# Nanobody substitutions at the surface of a shikimate kinase

A helical glutamate, set among arginines and hydrophobic side chains, marked the site examined on shikimate kinase from Salinispora arenicola. All structures and effects on binding were computed from a model's assessment of the interface, and none was measured.

Target sequence: MAPVCVLVGPPGSGKTTVGQALAELLGVEFRDTDLDVEATAGKPISEIFIDEGEAHFRALEREAVAAQLASATGVLALGGGAVLAEQTRAALVGHTVVYLSVELPDAVRRVGLGAGRPLLAVNPRATLKHLLDQRRPYYAAVATATVVTDGRTPEQLAVEVAALLAA

Starting nanobody sequence: DVQLVESGGGLVQPGGSLRLSCVASGFTVSNYTMGWVRQAPGKGLEWVSEINVEDIKLYADSVKGRFAISRDNAKNTLYLQMNRLKPEDTAVYYCARGEPSGFSFGYAGQGTQVTVSS

Computed backbone of the complex, before any changes:
Amino acid sequence: MAPVCVLVGPPGSGKTTVGQALAELLGVEFRDTDLDVEATAGKPISEIFIDEGEAHFRALEREAVAAQLASATGVLALGGGAVLAEQTRAALVGHTVVYLSVELPDAVRRVGLGAGRPLLAVNPRATLKHLLDQRRPYYAAVATATVVTDGRTPEQLAVEVAALLAA
Amino acid sequence: DVQLVESGGGLVQPGGSLRLSCVASGFTVSNYTMGWVRQAPGKGLEWVSEINVEDIKLYADSVKGRFAISRDNAKNTLYLQMNRLKPEDTAVYYCARGEPSGFSFGYAGQGTQVTVSS
Repeated sequence: MAPVCVLVGPPGSGKTTVGQALAELLGVEFRDTDLDVEATAGKPISEIFIDEGEAHFRALEREAVAAQLASATGVLALGGGAVLAEQTRAALVGHTVVYLSVELPDAVRRVGLGAGRPLLAVNPRATLKHLLDQRRPYYAAVATATVVTDGRTPEQLAVEVAALLAA
Repeated sequence: DVQLVESGGGLVQPGGSLRLSCVASGFTVSNYTMGWVRQAPGKGLEWVSEINVEDIKLYADSVKGRFAISRDNAKNTLYLQMNRLKPEDTAVYYCARGEPSGFSFGYAGQGTQVTVSS
């Protein structure tokens, strides 16, 4: 079995809210790989990072993506960093993948503030835009369709994505 | 405690080179996405480069071909080799560790000043 739609995109692109609205519109399940990783680990992703590190989290993420691509039947949202893994990009070949594109995502709150935090005065939207520009090729490479999300509601976007799936 | 200590900045003429170092403690650099960001006088923070857990290296267009990011896992140290420096590269450079989102950095050091001037 395979998902009817895989949603990819950066933080703030609305993968969860659009995905839930789309799943409701289509009458199917909604799954989110970040939630699957947390369920498997029994703790939040932030704690996985602290306890085991990013490399371990990325391994869990790759496995969650592979498992859900093999078993999920509804709408599947991938974590924002998932497409950076070559294994995940290869696994997406042949799937219907919609890239939820955003130009000005919501400001990302800094997590795990420790020593050496003089950066609170910096403009995180400008930094995020730069990172987004560097990551765009990875999203574009896996996408079968791209939907610009700026200025639109999750319900409006769900209708647009549903129309793309029907074509 | 997570700490990042940058060094290697200084005053250099246009066309010159510098190598920045960032010694990490409290975590292993190879287990995290690590990066360099910079802040020019009166400007916002600009992402410069990063290296992820799979050793994929990415660069801002403004530095691509001139800067090289690397790490020495035995020394738990991140490096930024900066060649053919321009006045536009003048900034405080910060070493940073990535966050779970993959789109921001959660920890940064105090920074090291790089000044490119005749």

Residues were numbered sequentially along each chain, without an antibody numbering scheme. All substitutions were in the binder.

## 1. Y32->R and Y59->F

Y32->R put a positive charge in CDR1, and Y59->F removed a hydroxyl just past CDR2. Neither tyrosine had assignable contacts, because the starting design could not be placed reliably on the target. Predicted binding was reduced, and the start remained the running best. The variant's placement was also uncertain, leaving the decline unexplained.

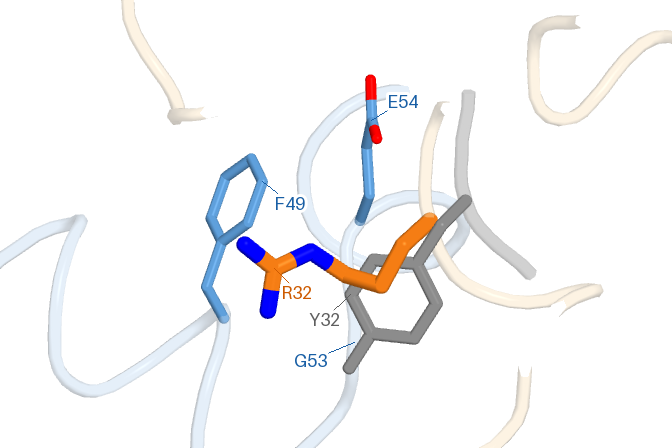
Y32->R is shown with target F49, G53 and E54, with the old side chain gray, the new one orange and target residues blue. Each close-up shows one of several predicted models, with close polar atoms joined by dashes; some don't hold up in repeat predictions, and the text doesn't count them.

## 2. F103->V

F103->V shrank an aromatic CDR3 residue whose partners were unknown. Predicted binding was essentially unchanged, and the substitution was not kept. No dependable binding geometry emerged to interpret.

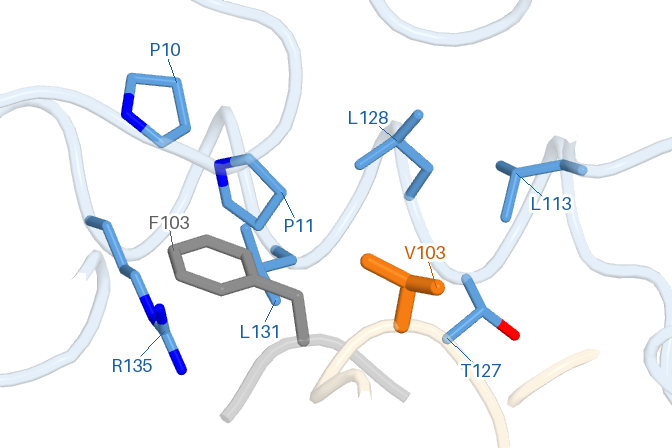
F103->V is shown with target residues including P11, L128, L131 and R135.

## 3. G102->D and F103->L

G102->D added a carboxylate to CDR3, and F103->L made its neighbor aliphatic; neither old residue had defined contacts. The pair was predicted to improve binding and became the running best.

The nanobody now had a defined placement. Its D102 formed salt bridges with target R58 and R135, while its L103 rested against target P11 and L128. Charge pairing beside a hydrophobic contact probably anchored the loop, although neither substitution could be credited alone.

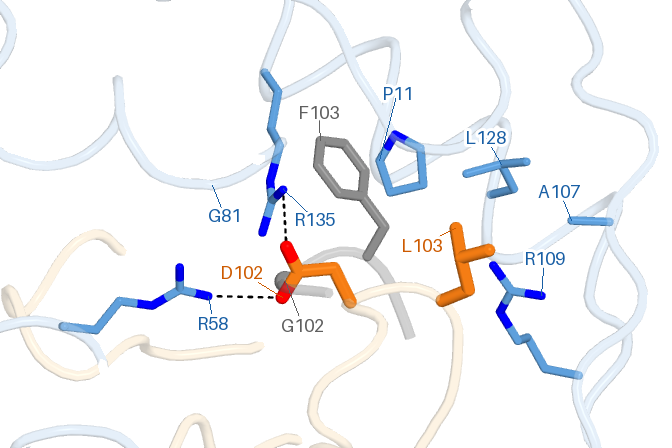
G102->D and F103->L are shown with target residues including P11, R58, L128 and R135.

## 4. T33->I

T33->I replaced a CDR1 threonine that hydrogen-bonded to target E54 through both backbone and side chain. Predicted affinity decreased sharply, so threonine stayed. The variant could not be positioned reliably, plausibly because isoleucine is bulkier and has no hydroxyl to offer the carboxylate.

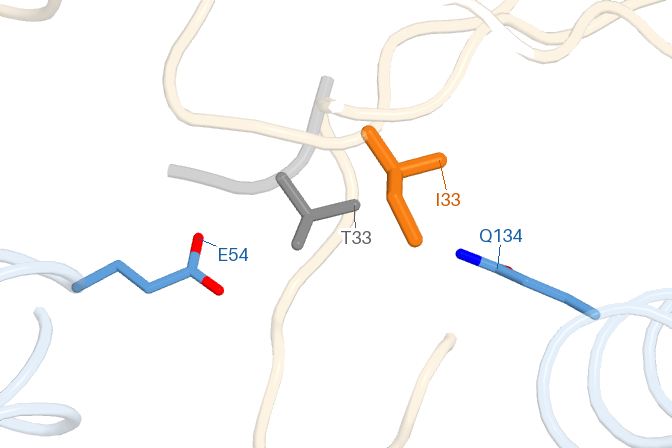
T33->I is shown with target E54 and Q134.

## 5. Y32->T and V53->N

Y32->T removed a tyrosine that hydrogen-bonded to the backbone of target F49 and lay against target F49, G53 and E54. V53->N replaced a CDR2 valine touching target E54, A55 and R58. The combination was predicted to be damaging and was dropped. Its interface was uncertain, and either the lost ring or the added polarity at a packing position could have been responsible.

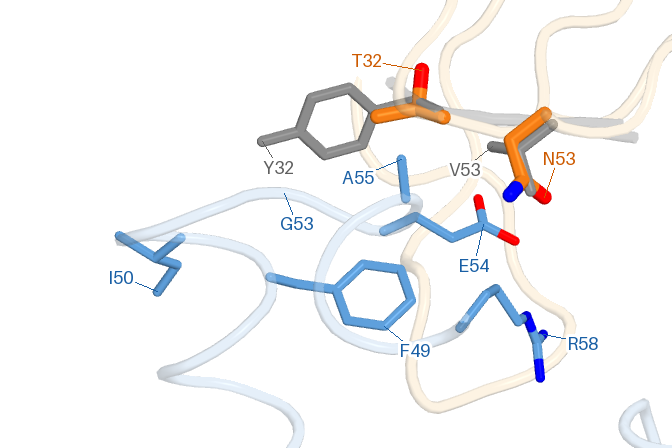
Y32->T and V53->N are overlaid on the earlier design's pose, with target residues including F49, E54, A55 and R58.

## 6. Y32->W

Y32->W enlarged the same ring beside target F49, G53 and E54. The predicted effect was negative, and tyrosine was retained. The complex was again poorly defined, suggesting that aromatic character alone was insufficient and that tyrosine's size or hydroxyl mattered.

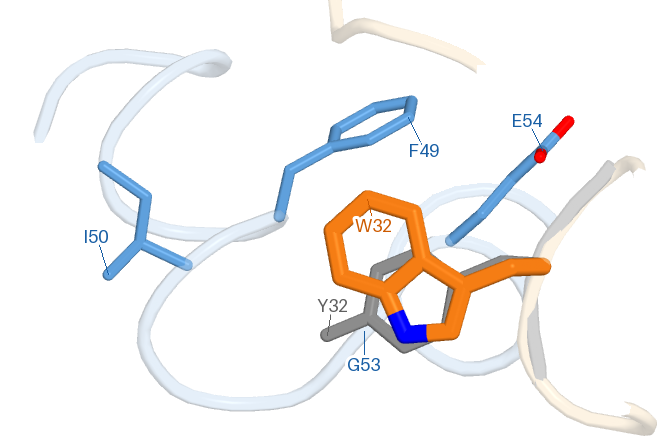
Y32->W is shown with target F49, I50, G53 and E54.

## 7. E50->I and L103->Y

E50->I removed a charge at the edge of CDR2 that grazed target L131, and L103->Y replaced the leucine contacting target P11 and L128. Together they were predicted to impair binding, and neither was kept. No trustworthy contacts remained. Tyrosine may have suited the nonpolar patch poorly, but its effect could not be separated from that of E50->I.

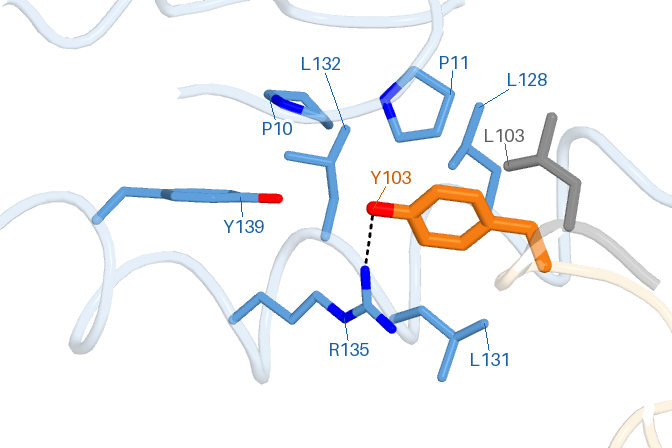
L103->Y is shown with target residues including P11, L128, L131 and R135.

## 8. P100->L

P100->L replaced a CDR3 proline lying against target S46 and F49. Predicted affinity decreased, leaving the running best as it was. The variant lacked a settled orientation, perhaps because leucine was too long for the space beside this target helix.

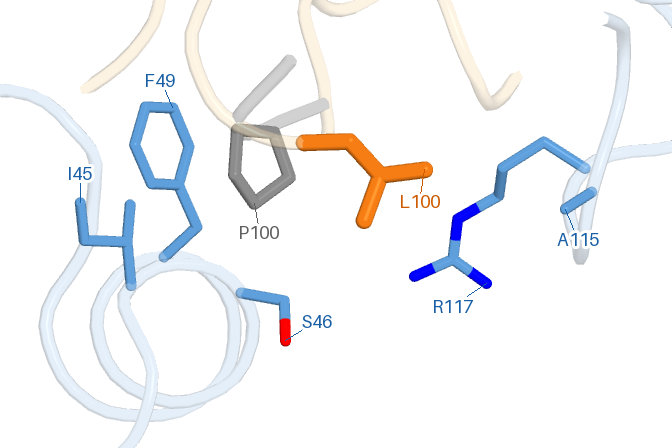
P100->L is shown with target residues including I45, S46 and F49.

## 9. I56->L

I56->L moved the branch point of a CDR2 side chain touching target L84 and Y138. Predicted binding was greatly improved, and this variant became the running best.

Leucine kept both partners. Elsewhere, binder E54 gained packing against target R62 and A85, and binder D61 gained a hydrogen bond to target Q134, while binder L45 and A108 lost contact with target L119. Leucine's shape may have allowed the wider interface to seat more favorably.

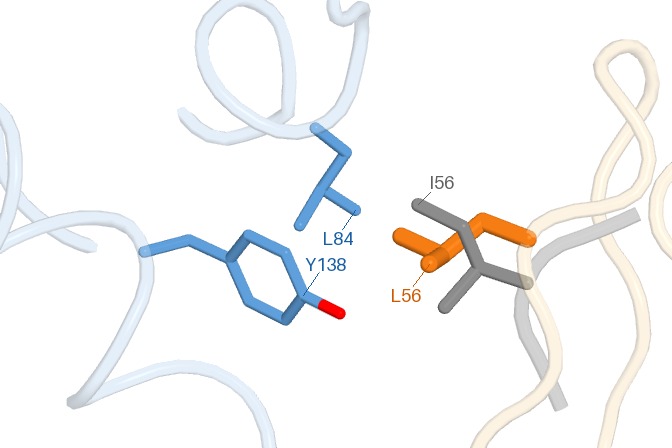
I56->L is shown with target L84 and Y138.

## 10. S104->T

S104->T added a methyl group to a CDR3 serine with no persistent target contact. The substitution was predicted to be tolerated, without clear gain, and was not carried forward. Threonine only brushed target R109, and binder E54 lost its packing against target R62. The position was probably too peripheral for a methyl group to matter.

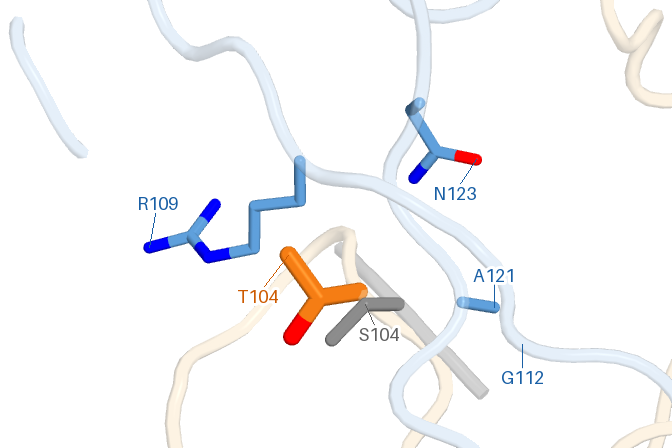
S104->T is shown with target R109, G112, A121 and N123.

## 11. N52->R

N52->R placed a long, positive side chain in CDR2, where asparagine had lightly contacted target L84. Predicted binding was about the same, and asparagine stayed.

The arginine packed against target L84 and formed a salt bridge with target E54, but approached the like charges of target R58 and R135. Binder D102 also lay near the negative target E54. Binder E54 lost packing with target R62, and binder L58 and Y59 lost contacts with target Q134. These costs probably offset the new bridge.

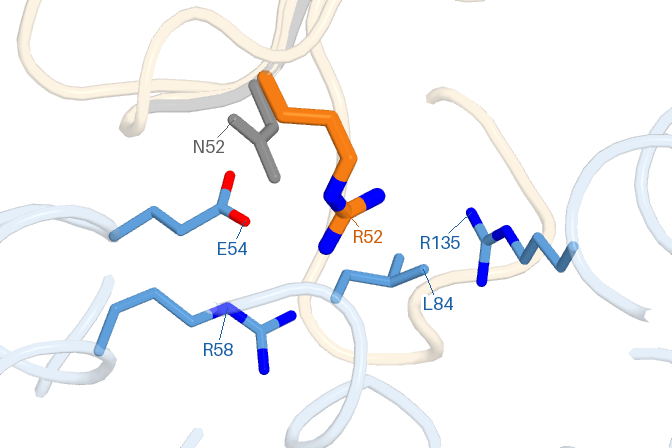
N52->R is shown with target E54, R58, L84 and R135.

## 12. P100->A

P100->A exchanged the proline ring beside target S46 and F49 for a methyl group. The substitution was predicted to be advantageous and joined the running best. Alanine kept both contacts and also reached target I45. Given the leucine result, a small residue probably let the loop approach the helix more closely, perhaps helped by a freer backbone.

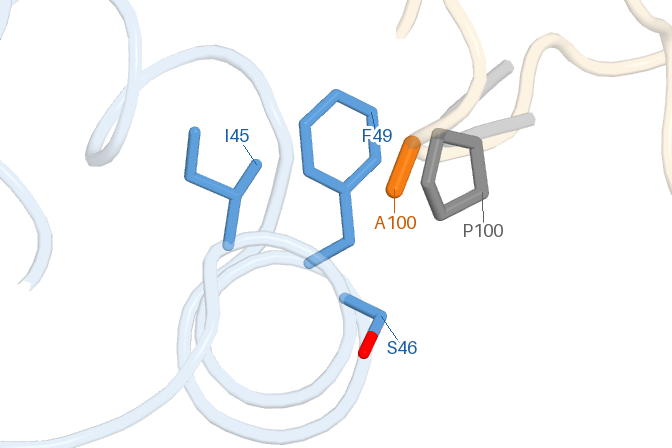
P100->A is shown with target I45, S46 and F49.

## 13. Y32->K and F105->W

Y32->K replaced the tyrosine that hydrogen-bonded to target F49 and packed against it and G53. F105->W enlarged a CDR3 residue with no consistent partner. Predicted binding was strongly reduced, and both were discarded. The nanobody could no longer be placed with confidence. Loss of the tyrosine fitted the earlier declines at that position, although tryptophan may have contributed.

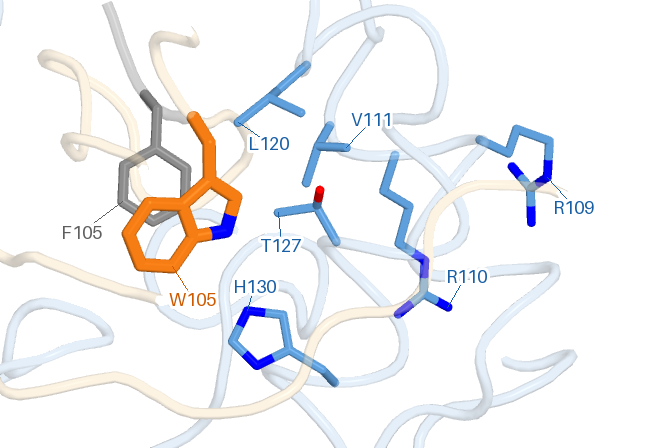
F105->W is shown with target residues including R109, L120, T127 and H130.

## 14. F105->Y

F105->Y added a hydroxyl to the same phenylalanine, which lacked stable target contacts. Predicted affinity increased, giving a new running best.

Tyrosine only skimmed target A121 and N123. Binder L45 gained packing with target P124, as did binder E50 with target L131, while binder L103 lost a backbone hydrogen bond to target R109. The faint direct contacts did not explain the gain, which may have come from these wider adjustments.

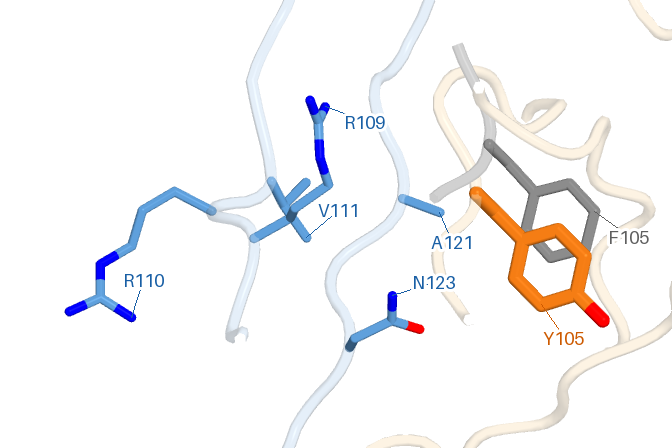
F105->Y is shown with target residues including R109, A121 and N123.

## 15. L103->Y and Y105->W

L103->Y replaced a leucine nestled against target P11, L128, L131 and R135, with a backbone hydrogen bond to target N123. Y105->W replaced the tyrosine grazing target A121 and N123. The predicted effect was strongly negative, and the variant was set aside.

The nanobody shifted. Its Y103 kept only the contacts with target P11, L128 and L131, and its W105 found no steady partner. Binder W47 and E50 lost packing with target T127 and L131, respectively. Added bulk at either position may have displaced the interface.

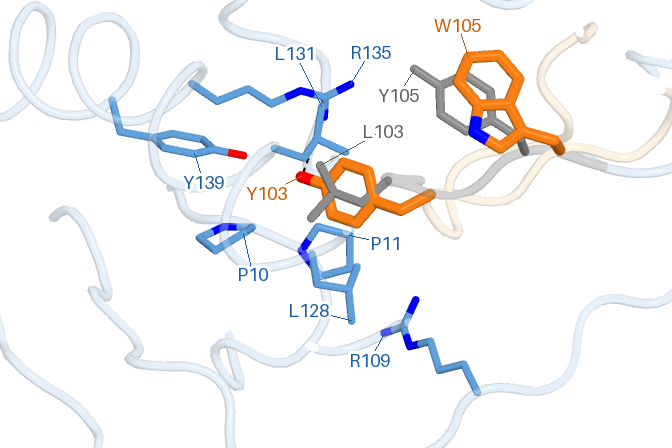
L103->Y and Y105->W are shown with target residues including P11, R109, L128, L131 and R135.

## The final design and the target's preferences

Variant 14 was the overall best, carrying I56->L, P100->A, G102->D, F103->L and F105->Y. Its interface was confidently modelled, and predicted binding was greatly improved over the start.

Final sequence: DVQLVESGGGLVQPGGSLRLSCVASGFTVSNYTMGWVRQAPGKGLEWVSEINVEDLKLYADSVKGRFAISRDNAKNTLYLQMNRLKPEDTAVYYCARGEASDLSYGYAGQGTQVTVSS

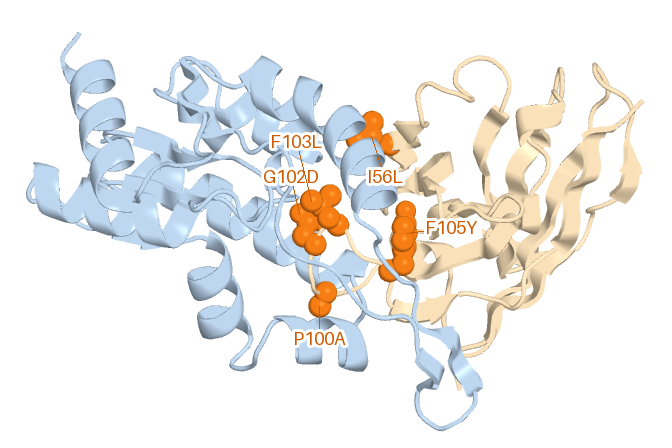
The final complex is shown with the target pale blue, the binder pale orange and side chains differing from the start as orange spheres.

Around target F49 and E54, the predictions favored a binder with tyrosine at 32, a hydrogen-bonding threonine at 33 and a small alanine at 100, with valine retained at 53. Near target R135, P11 and L128, they favored aspartate at 102 together with leucine at 103. Leucine was preferred to isoleucine at 56, facing target L84 and Y138, and tyrosine to phenylalanine at 105. Binder framework residues L45 and W47 extended the modelled interface across target residues from V122 to Q134, and binder E54 formed a salt bridge with target R62.

The predictions argued against replacing binder Y32 or T33 and against a bulky residue at 100. Tyrosine at 103 and tryptophan at 105 also appeared unfavorable, although both were tested only in combinations. A positive charge at 52, close to the target's arginines, offered no predicted benefit.